# Mutations in a minibinder against a PilZ domain-containing protein

Target, a PilZ domain-containing protein from Alphaproteobacteria: MSEDERSAQRHRTLKSGKIVFNDGRSTFDCVIRNLSDTGAKLTVTSAFGVPHRFVLAMTDGRRLDCELAWHSETEIGVRFI

Starting minibinder, 75 residues: MKKVIIKYKGDELTIEDAIVAKAFENLAKKGDFKKLSKKERLLVETALQIVGFTGDPDKVKFKKKDGNLIVEVKD

In silico complex, binder last:
């Protein structure tokens, strides 16, 4: 049974992923955290050089168009488009 | 299927992602965090940060129990 009010049960998501941009020619490895229907928190070695728009490539084959919502030195908040 | 379970100060995180779990297996095998790949180091550091550990990843201890890899952080 799926419950929308229970989306918080997914905030300890920890999955490998890639930030993909520059027409697929550039990537950063990331860890996908707090994955929801509308966004995610990503951890990276450095947020330097991450563009405002990019594709999040997940190891399950999903590719999600993302807009950068906020960042710190090593964390990135994204909104899915 | 083998799971990785991280325990620190009463918190517990179960690793369900196969690539993250493999990173911890490789740390256990190599015994040296710096010998991990850049991606593996990011995965391990992030998982440890989630349970609140920000110290040296080489201070974790590994045990196998019931087919699971137990990562115990003693501080």
């Amino acid at each position: 049974m799926s419950e929308d009010e229970r989306s918080a049960q997914r905030h300890r998501t920890l999955k490998s992923g890639k930030i993909v941009f520059n027409d697929g020619r550039s990537t950063f490895d990331c860890v996908i955290r707090n994955l929801s229907d509308t966004g995610a928190k990503l951890t990276v070695t450095s947020a330097f050089g991450v563009p405002h728009r990019f594709v999040l490539a997940m190891t399950d084959g999903r590719r999600l168009d993302c807009e950068l919502a906020w960042h710190s030195e090593t964390e990135i908040g994204v909104r899915f488009i | 299927m083998k799971k990785v379970i991280i325990k620190y100060k009463g918190d517990e995180l179960t690793i369900e992602d196969a690539i993250v779990a493999k990173a911890f297996e490789n740390l256990a095998k190599k015994g040296d965090f710096k010998k991990l790949s850049k991606k593996e180091r990011l995965l391990v550091e992030t998982a440890l940060q989630i349970v609140g550990f920000t110290g040296d990843p080489d201070k974790v201890k590994f045990k196998k129990k019931d087919g699971n890899l137990i990562v115990e952080v003693k501080d």

The target site spans strand residues Lys15, Ser16, Lys18, Asp29, Cys30, Val31, Arg33 and Thr43, and loop residues Arg12, Leu14, Val44, Thr45 and Thr59. The binder meets it with helices 1 and 2, strand 2 and a loop.

All structures and binding effects described here are computed, not measured. Each variant mutates the binder and is compared with the best design so far, which it replaces only if it ranks better.

## p.Leu13Gln and p.Lys39His

Binder Leu13, in strand 2, grazes target Arg12 and Leu14. Binder Lys39, in helix 2, lies against target Asp29, near the like-charged Lys18. The variant ranks worse. Gln13 and His39 hydrogen-bond to target Arg12 and Ser16, respectively, but binder Leu42 and Thr46 lose some packing. The new bonds may not repay that loss and the reduced positive charge beside Asp29.

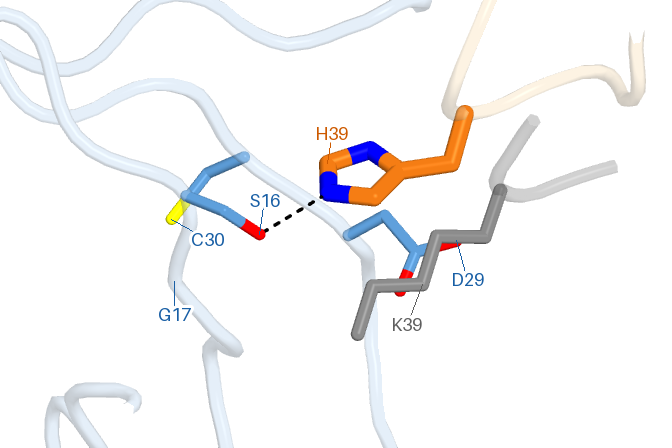
The p.Lys39His mutation near target Ser16 and Asp29, with the old side chain gray, the new one orange and target residues blue. Only one of the repeated predictions is pictured each time, with dashes for its possible hydrogen bonds; the text goes by what most predictions agree on, which may be fewer bonds.

## p.Leu13Tyr and p.Lys38Tyr

Tyrosines replace binder Leu13, at the fringe of target Arg12 and Leu14, and Lys38, which brushes target Thr45 from helix 2. Predicted binding is far weaker. No reliable complex emerges, so contacts cannot show whether either ring is too bulky.

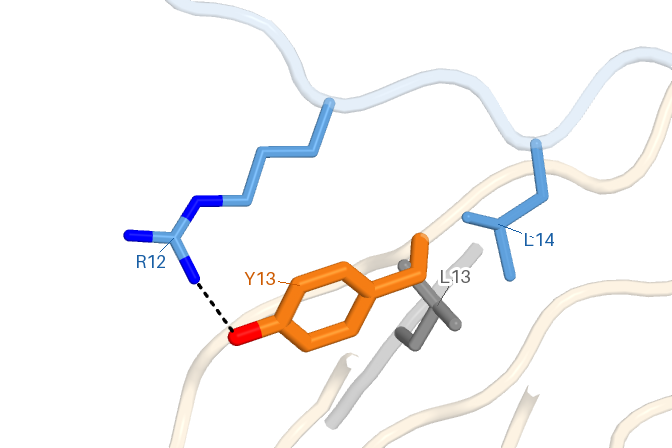
The p.Leu13Tyr mutation with target Arg12 and Leu14.

## p.Val20Ile and p.Ile50Asp

Binder Val20 (helix 1) and Ile50 (helix 2) both rest on target Leu14, and Ile50 also meets target Arg33. This variant ranks better, and both mutations are carried forward. Ile20 extends its packing to target Lys15, while Asp50 keeps the Leu14 contact and forms salt bridges with target Arg12 and Arg33. Either gain could outweigh the packing that binder Leu42 and Leu43 give up.

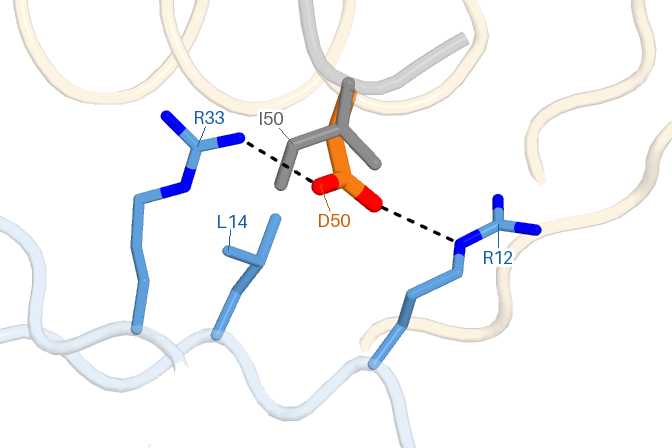
The p.Ile50Asp mutation among target Arg12, Leu14 and Arg33.

## p.Lys39Asp, p.Leu42Met and p.Ala47Gly

In helix 2, Lys39 adjoins target Asp29, Leu42 nestles among target Asp29, Cys30, Thr43 and Val44, and Ala47 skims target Leu14. The combination is predicted to be strongly deleterious. Asp39 sets negative charge beside Asp29, and Met42 makes only glancing contacts. Repulsion and looser packing probably contribute, and glycine may destabilize the helix.

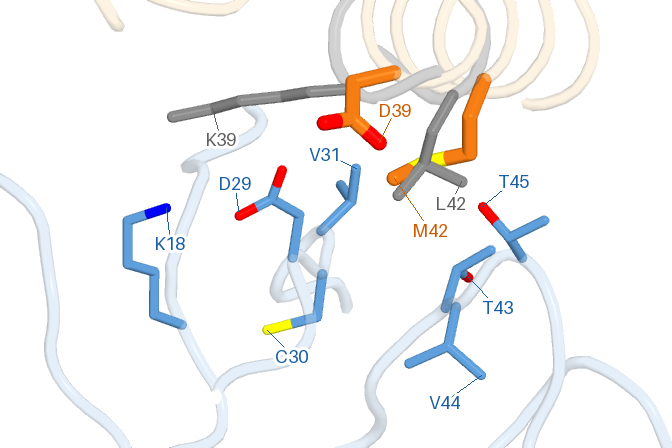
The p.Leu42Met and p.Lys39Asp mutations near target Lys18, Asp29, Cys30 and Thr43.

## p.Asp11Glu, p.Leu43Phe and p.Gln49Asp

Binder Asp11, in strand 2, pairs with target Arg12. In helix 2, Leu43 only grazes target Ser16, Cys30 and Val31, and Gln49 has no stable partner. Predicted binding is stronger, and all three mutations are retained. Glu11 loses the Arg12 salt bridge, but Phe43 settles onto Ser16 and Val31, and Asp49 pairs with target Arg33. Binder Ile20 also reaches Ser16. The ring plausibly fills space that leucine leaves open, while the added carboxylate complements the arginine.

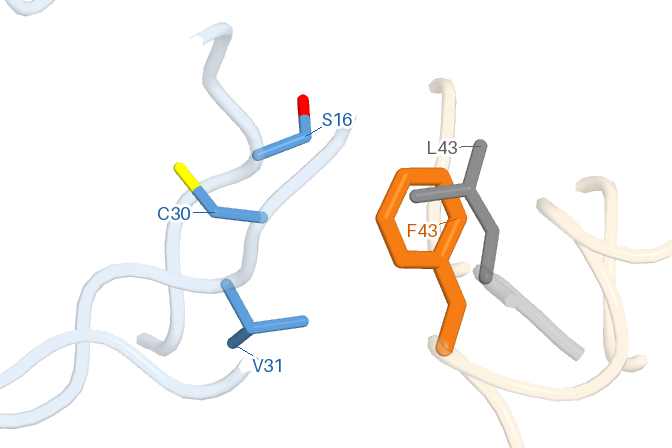
The p.Leu43Phe mutation against target Ser16, Cys30 and Val31.

## p.Glu12Gln, p.Ile20Asp and p.Lys39Tyr

Binder Glu12 makes no lasting target contact, Ile20 covers target Leu14, Lys15 and Ser16, and Lys39 flanks target Asp29. The variant ranks far worse. Asp20 and Tyr39 both hydrogen-bond to Ser16, while binder Asp17 loses the hydrogen bonds it has been making there and its packing on Lys15. Asp20 may displace its neighbour as well as remove nonpolar cover from Leu14, and Tyr39 offers Asp29 no charge.

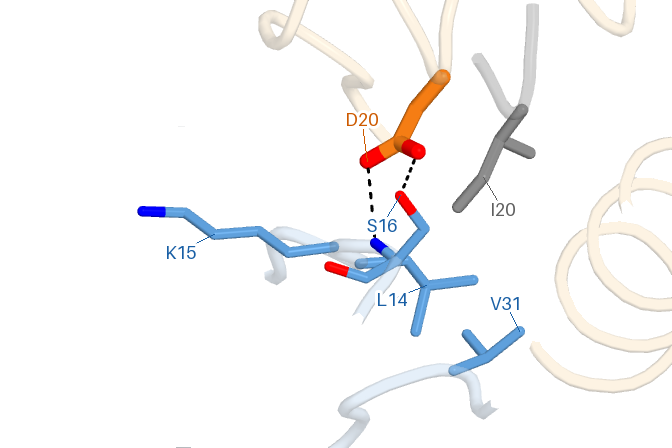
The p.Ile20Asp mutation beside target Leu14, Lys15 and Ser16.

## p.Thr14Val and p.Leu42Tyr

Binder Thr14, in strand 2, lightly touches target Arg12, and Leu42 sits among target Asp29, Cys30, Thr43 and Val44. Predicted binding falls sharply. Val14 remains peripheral. Tyr42 packs on target Asp29, Cys30 and Val31 and hydrogen-bonds to the Thr43 backbone, but no longer packs on Val44, and binder Lys38 loses its packing on target Thr45. The ring may fit this spot less well than leucine.

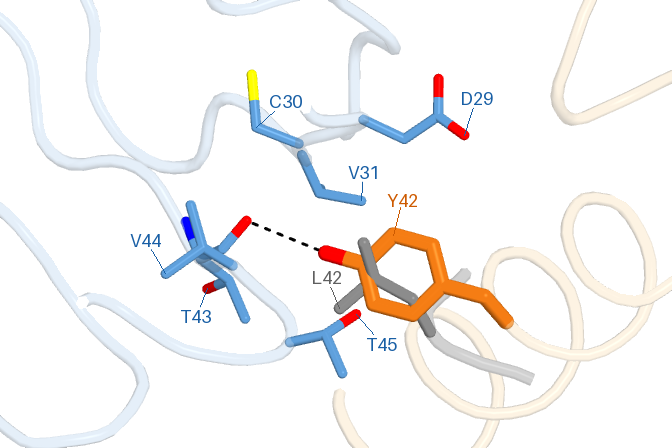
The p.Leu42Tyr mutation among target Asp29, Cys30, Val31, Thr43 and Val44.

## p.Glu11Arg and p.Asp50Phe

Binder Glu11 has no steady partner, whereas Asp50 touches target Leu14 and pairs with Arg33. These mutations rank worse. Arg11 stays unengaged. Phe50 packs on target Arg12 and Leu14, but the salt bridge disappears, as does the packing of binder Thr46 on Arg33. Nonpolar bulk seems a poor substitute for an acid here.

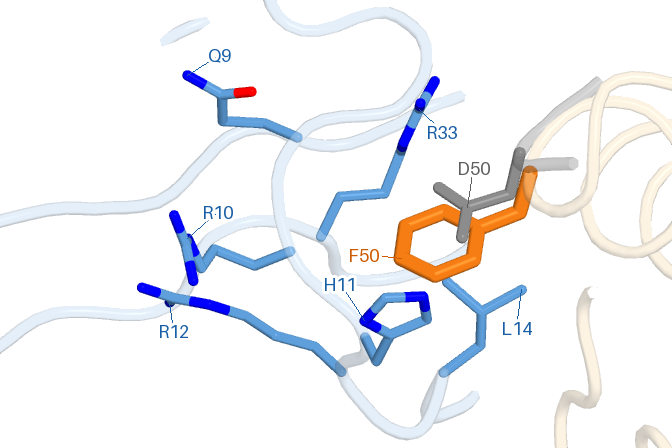
The p.Asp50Phe mutation near target Arg12, Leu14 and Arg33.

## p.Met1Ser and p.Ile19Ala

Binder Met1 makes no stable target contact. Ile19, in helix 1, initially packs on target Ser16 and Thr59 but by now only brushes them. The pair is predicted to be beneficial and is carried forward. Ser1 is likewise unengaged, and Ala19 just touches Ser16, so contacts do not explain the gain. Alanine's high helix propensity may help.

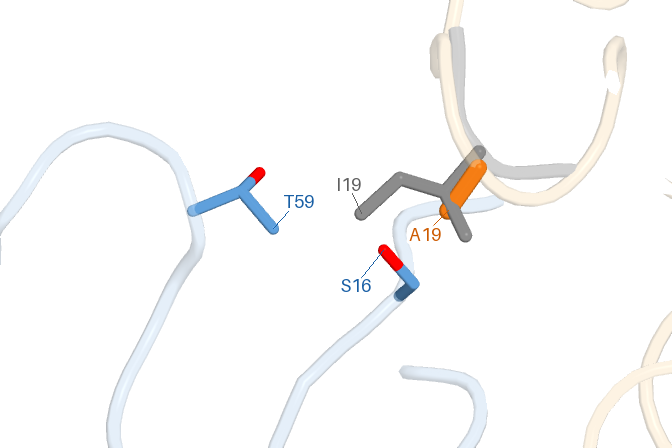
The p.Ile19Ala mutation near target Ser16 and Thr59.

## p.Glu11Lys, p.Lys39Met and p.Phe43Leu

Binder Glu11 is unpaired, Lys39 borders target Asp29, and Phe43 lies on target Ser16 and Val31. Together the mutations rank much worse. Lys11 finds no partner, Met39 packs on Asp29 without a complementary charge, and Leu43 scarcely reaches Ser16 and Val31. Both the lost charge and the smaller side chain at 43 are plausible causes.

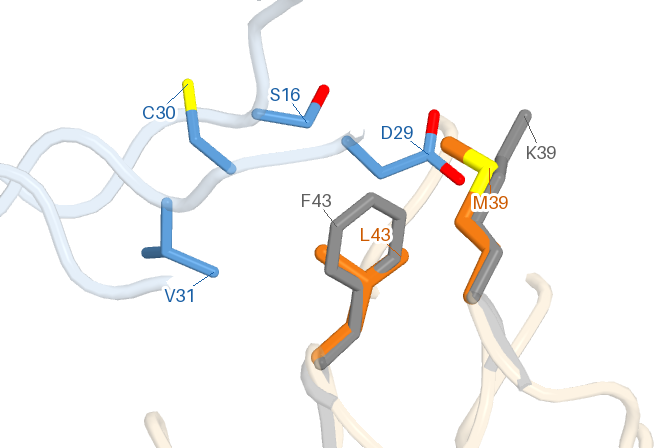
The p.Phe43Leu and p.Lys39Met mutations with target Ser16, Asp29 and Val31.

## p.Lys9Arg and p.Glu72Arg

Neither binder Lys9, in a loop, nor Glu72, in strand 4, steadily touches the target. The mutations are predicted to be neutral and are not kept. Both arginines also stay off the interface, which probably explains why even a charge reversal matters little.

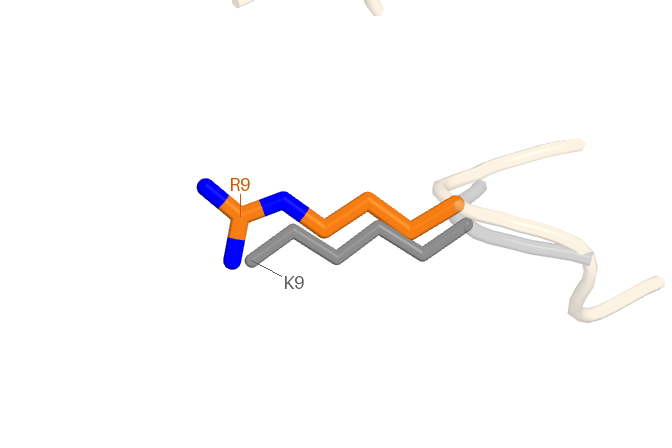
The p.Lys9Arg mutation, with no target residue near enough to be drawn.

## p.Lys39Arg and p.Glu45Thr

Binder Lys39 sits against target Asp29 and near Lys18, while Glu45, in the same helix, has no consistent contact. Predicted binding is essentially unchanged. Arg39 forms a salt bridge with Asp29 but remains close to Lys18, and Thr45 stays unengaged. Preserving the positive charge appears sufficient, with no evident reward for the new bridge.

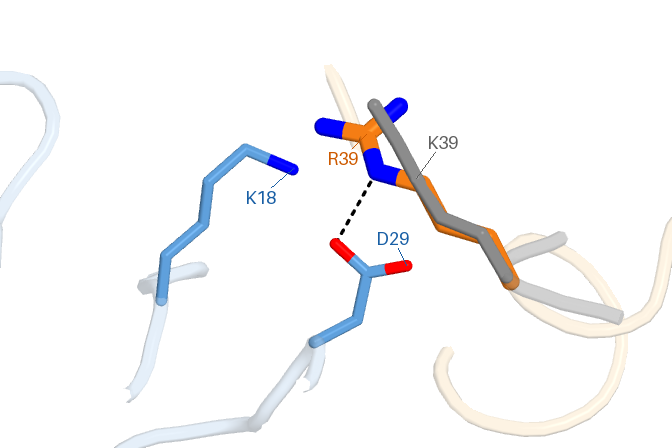
The p.Lys39Arg mutation with target Lys18 and Asp29.

## p.Lys35Leu, p.Asp50Glu and p.Lys64Phe

Binder Lys35 (loop) and Lys64 (strand 3) lack stable target contacts, and Asp50 engages target Leu14 and Arg33. The variant ranks about the same. Leu35 and Phe64 stay off the interface. Glu50 keeps both partners and adds packing and a backbone hydrogen bond with target Arg12, suggesting that charge matters more than length here.

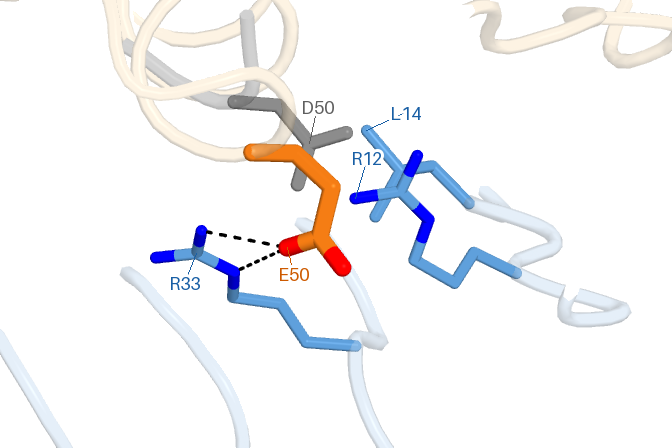
The p.Asp50Glu mutation among target Arg12, Leu14 and Arg33.

## p.Leu42Arg and p.Ala47Asn

Binder Leu42 rests on target Asp29, Cys30, Thr43 and Val44, and Ala47 is in marginal contact with target Leu14. The effect is predicted to be severely deleterious. The model yields no dependable binding arrangement. Burying a long, charged side chain in leucine's place could be costly, although asparagine, a poor helix former, may contribute.

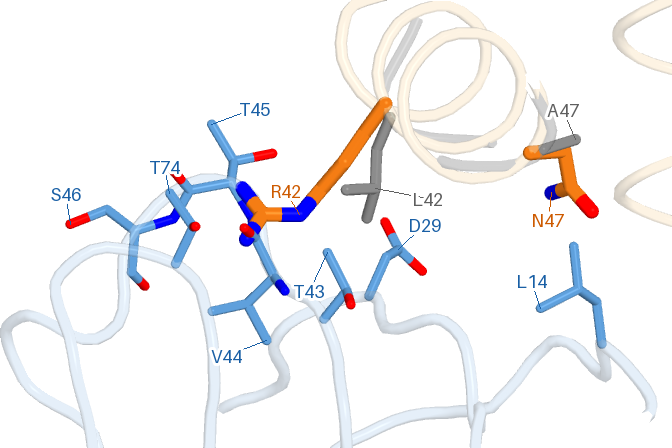
The p.Leu42Arg and p.Ala47Asn mutations, overlaid on the earlier design's pose, near target Leu14, Asp29, Thr43 and Val44.

## p.Asp17Glu and p.Lys39Ile

Binder loop residue Asp17 packs on target Lys15 and Ser16 and hydrogen-bonds to Ser16, including its backbone. Lys39 abuts target Asp29. Predicted binding is much weaker. Glu17 preserves these interactions and adds a hydrogen bond to target Thr59. Ile39 still touches Asp29, but binder Leu42 no longer packs there. The contacts point toward the loss of lysine, without clearing the longer acid.

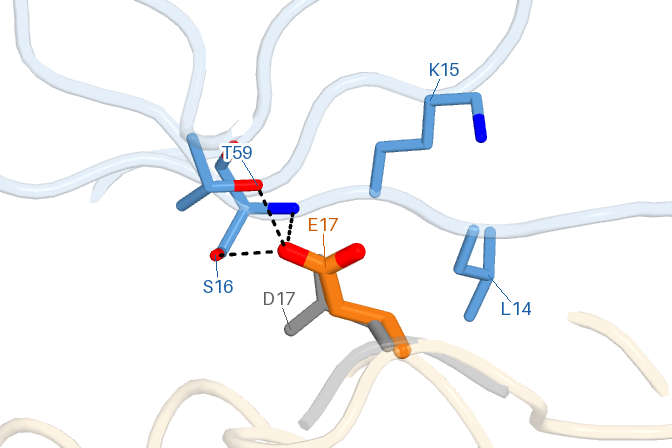
The p.Asp17Glu mutation beside target Lys15, Ser16 and Thr59.

## p.Ile20Leu, p.Lys35Leu and p.Asp50Glu

Binder Ile20 covers target Leu14 and Lys15, Lys35 has no steady contact, and Asp50 meets target Leu14 and Arg33. The ranking barely moves. Leu20 reproduces the isoleucine's packing, Leu35 remains unengaged, and Glu50 forms salt bridges with both target Arg12 and Arg33. Positions 20 and 50 apparently tolerate changes that conserve their chemistry.

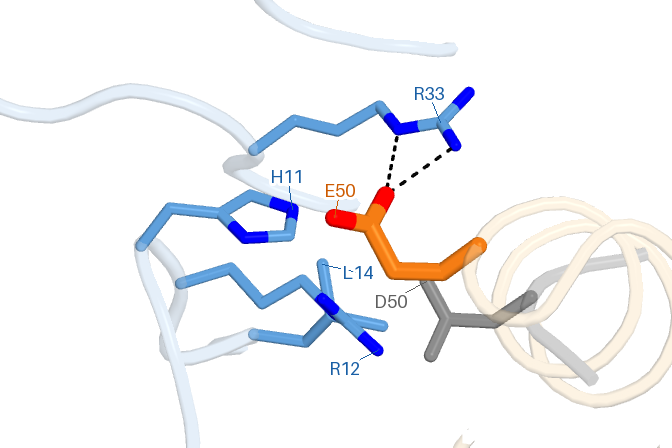
The p.Asp50Glu mutation with target His11, Arg12, Leu14 and Arg33.

## p.Asp17Tyr and p.Phe43Ile

Binder Asp17 hydrogen-bonds to target Ser16 and touches Lys15, while Phe43 rests on target Ser16 and Val31. This variant ranks far worse, and its position on the target cannot be modelled with confidence. Replacing a compact hydrogen-bond acceptor and removing the ring at 43 may undermine Ser16 recognition from two sides.

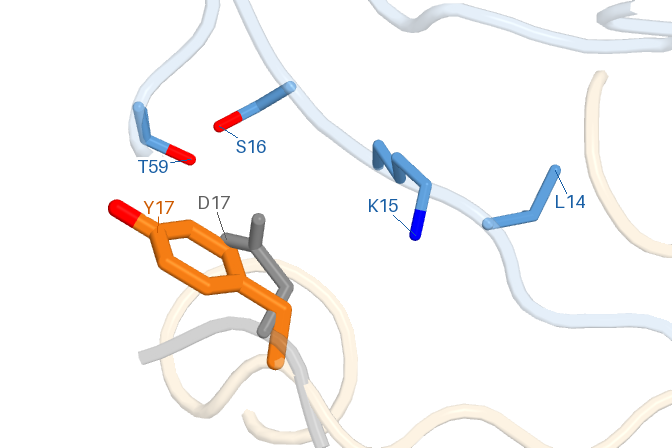
The p.Asp17Tyr mutation near target Leu14, Lys15, Ser16 and Thr59.

## p.Glu11Asp, p.Ile20Leu and p.Phe43Met

Binder Glu11 lacks a partner, Ile20 lies on target Leu14 and Lys15, and Phe43 covers target Ser16 and Val31. Predicted binding is weaker. Asp11 restores the salt bridge with target Arg12 and Leu20 maintains its packing, but Met43 only skims Ser16 and Val31. Since Leu20 also appears in a neutral variant, loss of the ring is the likeliest cause.

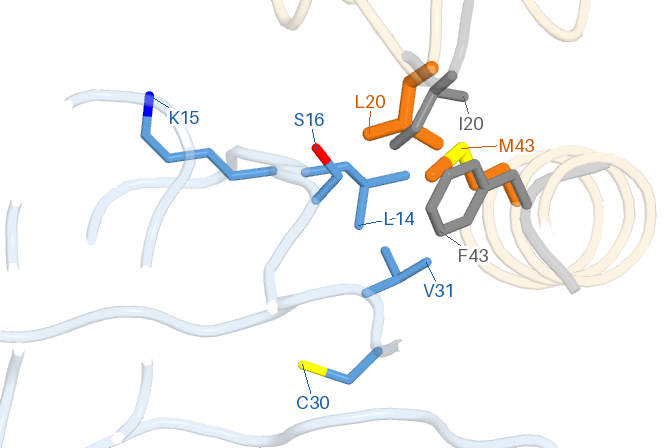
The p.Ile20Leu and p.Phe43Met mutations with target Leu14, Lys15, Ser16 and Val31.

## p.Leu42Lys and p.Asp50Phe

Binder Leu42 contacts target Asp29, Cys30, Thr43 and Val44, and Asp50 touches target Leu14 and pairs with Arg33. The mutations are predicted to be highly deleterious, and no credible complex is obtained. The earlier variant carrying Phe50 suffers less, suggesting an added penalty for putting a charge at 42.

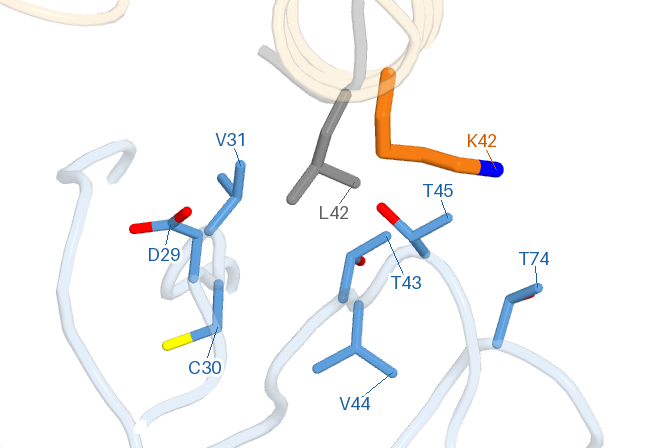
The p.Leu42Lys mutation among target Asp29, Cys30, Thr43 and Val44.

## The resulting design

The best design overall carries p.Met1Ser, p.Asp11Glu, p.Ile19Ala, p.Val20Ile, p.Leu43Phe, p.Gln49Asp and p.Ile50Asp. It ranks far better than the starting design, and its interface is predicted with confidence.

Final sequence: SKKVIIKYKGEELTIEDAAIAKAFENLAKKGDFKKLSKKERLFVETALDDVGFTGDPDKVKFKKKDGNLIVEVKD

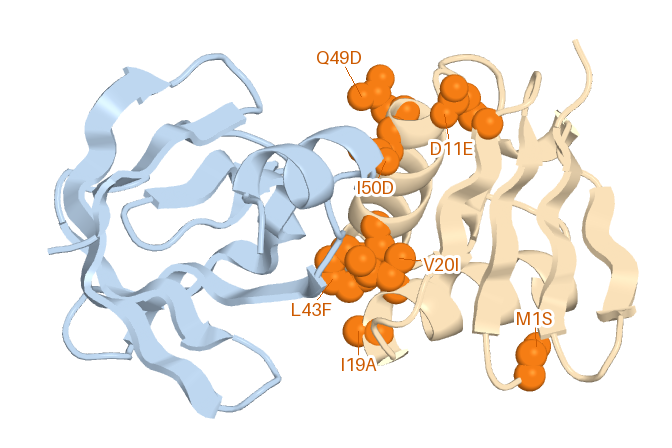
The whole final complex, with the target pale blue, the binder pale orange and side chains that differ from the start as orange spheres.

## What the target favors

Every variant combines mutations, so preferences at single positions are inferences. The predictions favor a closely fitting nonpolar face on helix 2. Binder Leu42 sits among target Asp29, Cys30, Thr43 and Val44, Phe43 covers target Ser16 and Val31, and Thr46, never mutated, packs on target Val31, Arg33 and Thr43. Isoleucine or leucine at binder position 20 suits target Leu14 and Lys15, with binder Leu13 and Ile15 also packing on Leu14.

Around this core, the predictions favor complementary polar groups: aspartate at binder position 49 and either acid at 50 for target Arg33, lysine or arginine at 39 for target Asp29, and aspartate at 17 for target Ser16. At the edge, binder Lys38 rests on target Thr45, while position 19 can be small and the salt bridge from position 11 appears dispensable.

The predictions argue against methionine, tyrosine or a basic residue at 42, an aliphatic residue or methionine at 43, an acid at 20, phenylalanine at 50, and loss of the positive charge at 39. Extra hydrogen bonds do not appear to compensate for disturbing this packing and charge pattern.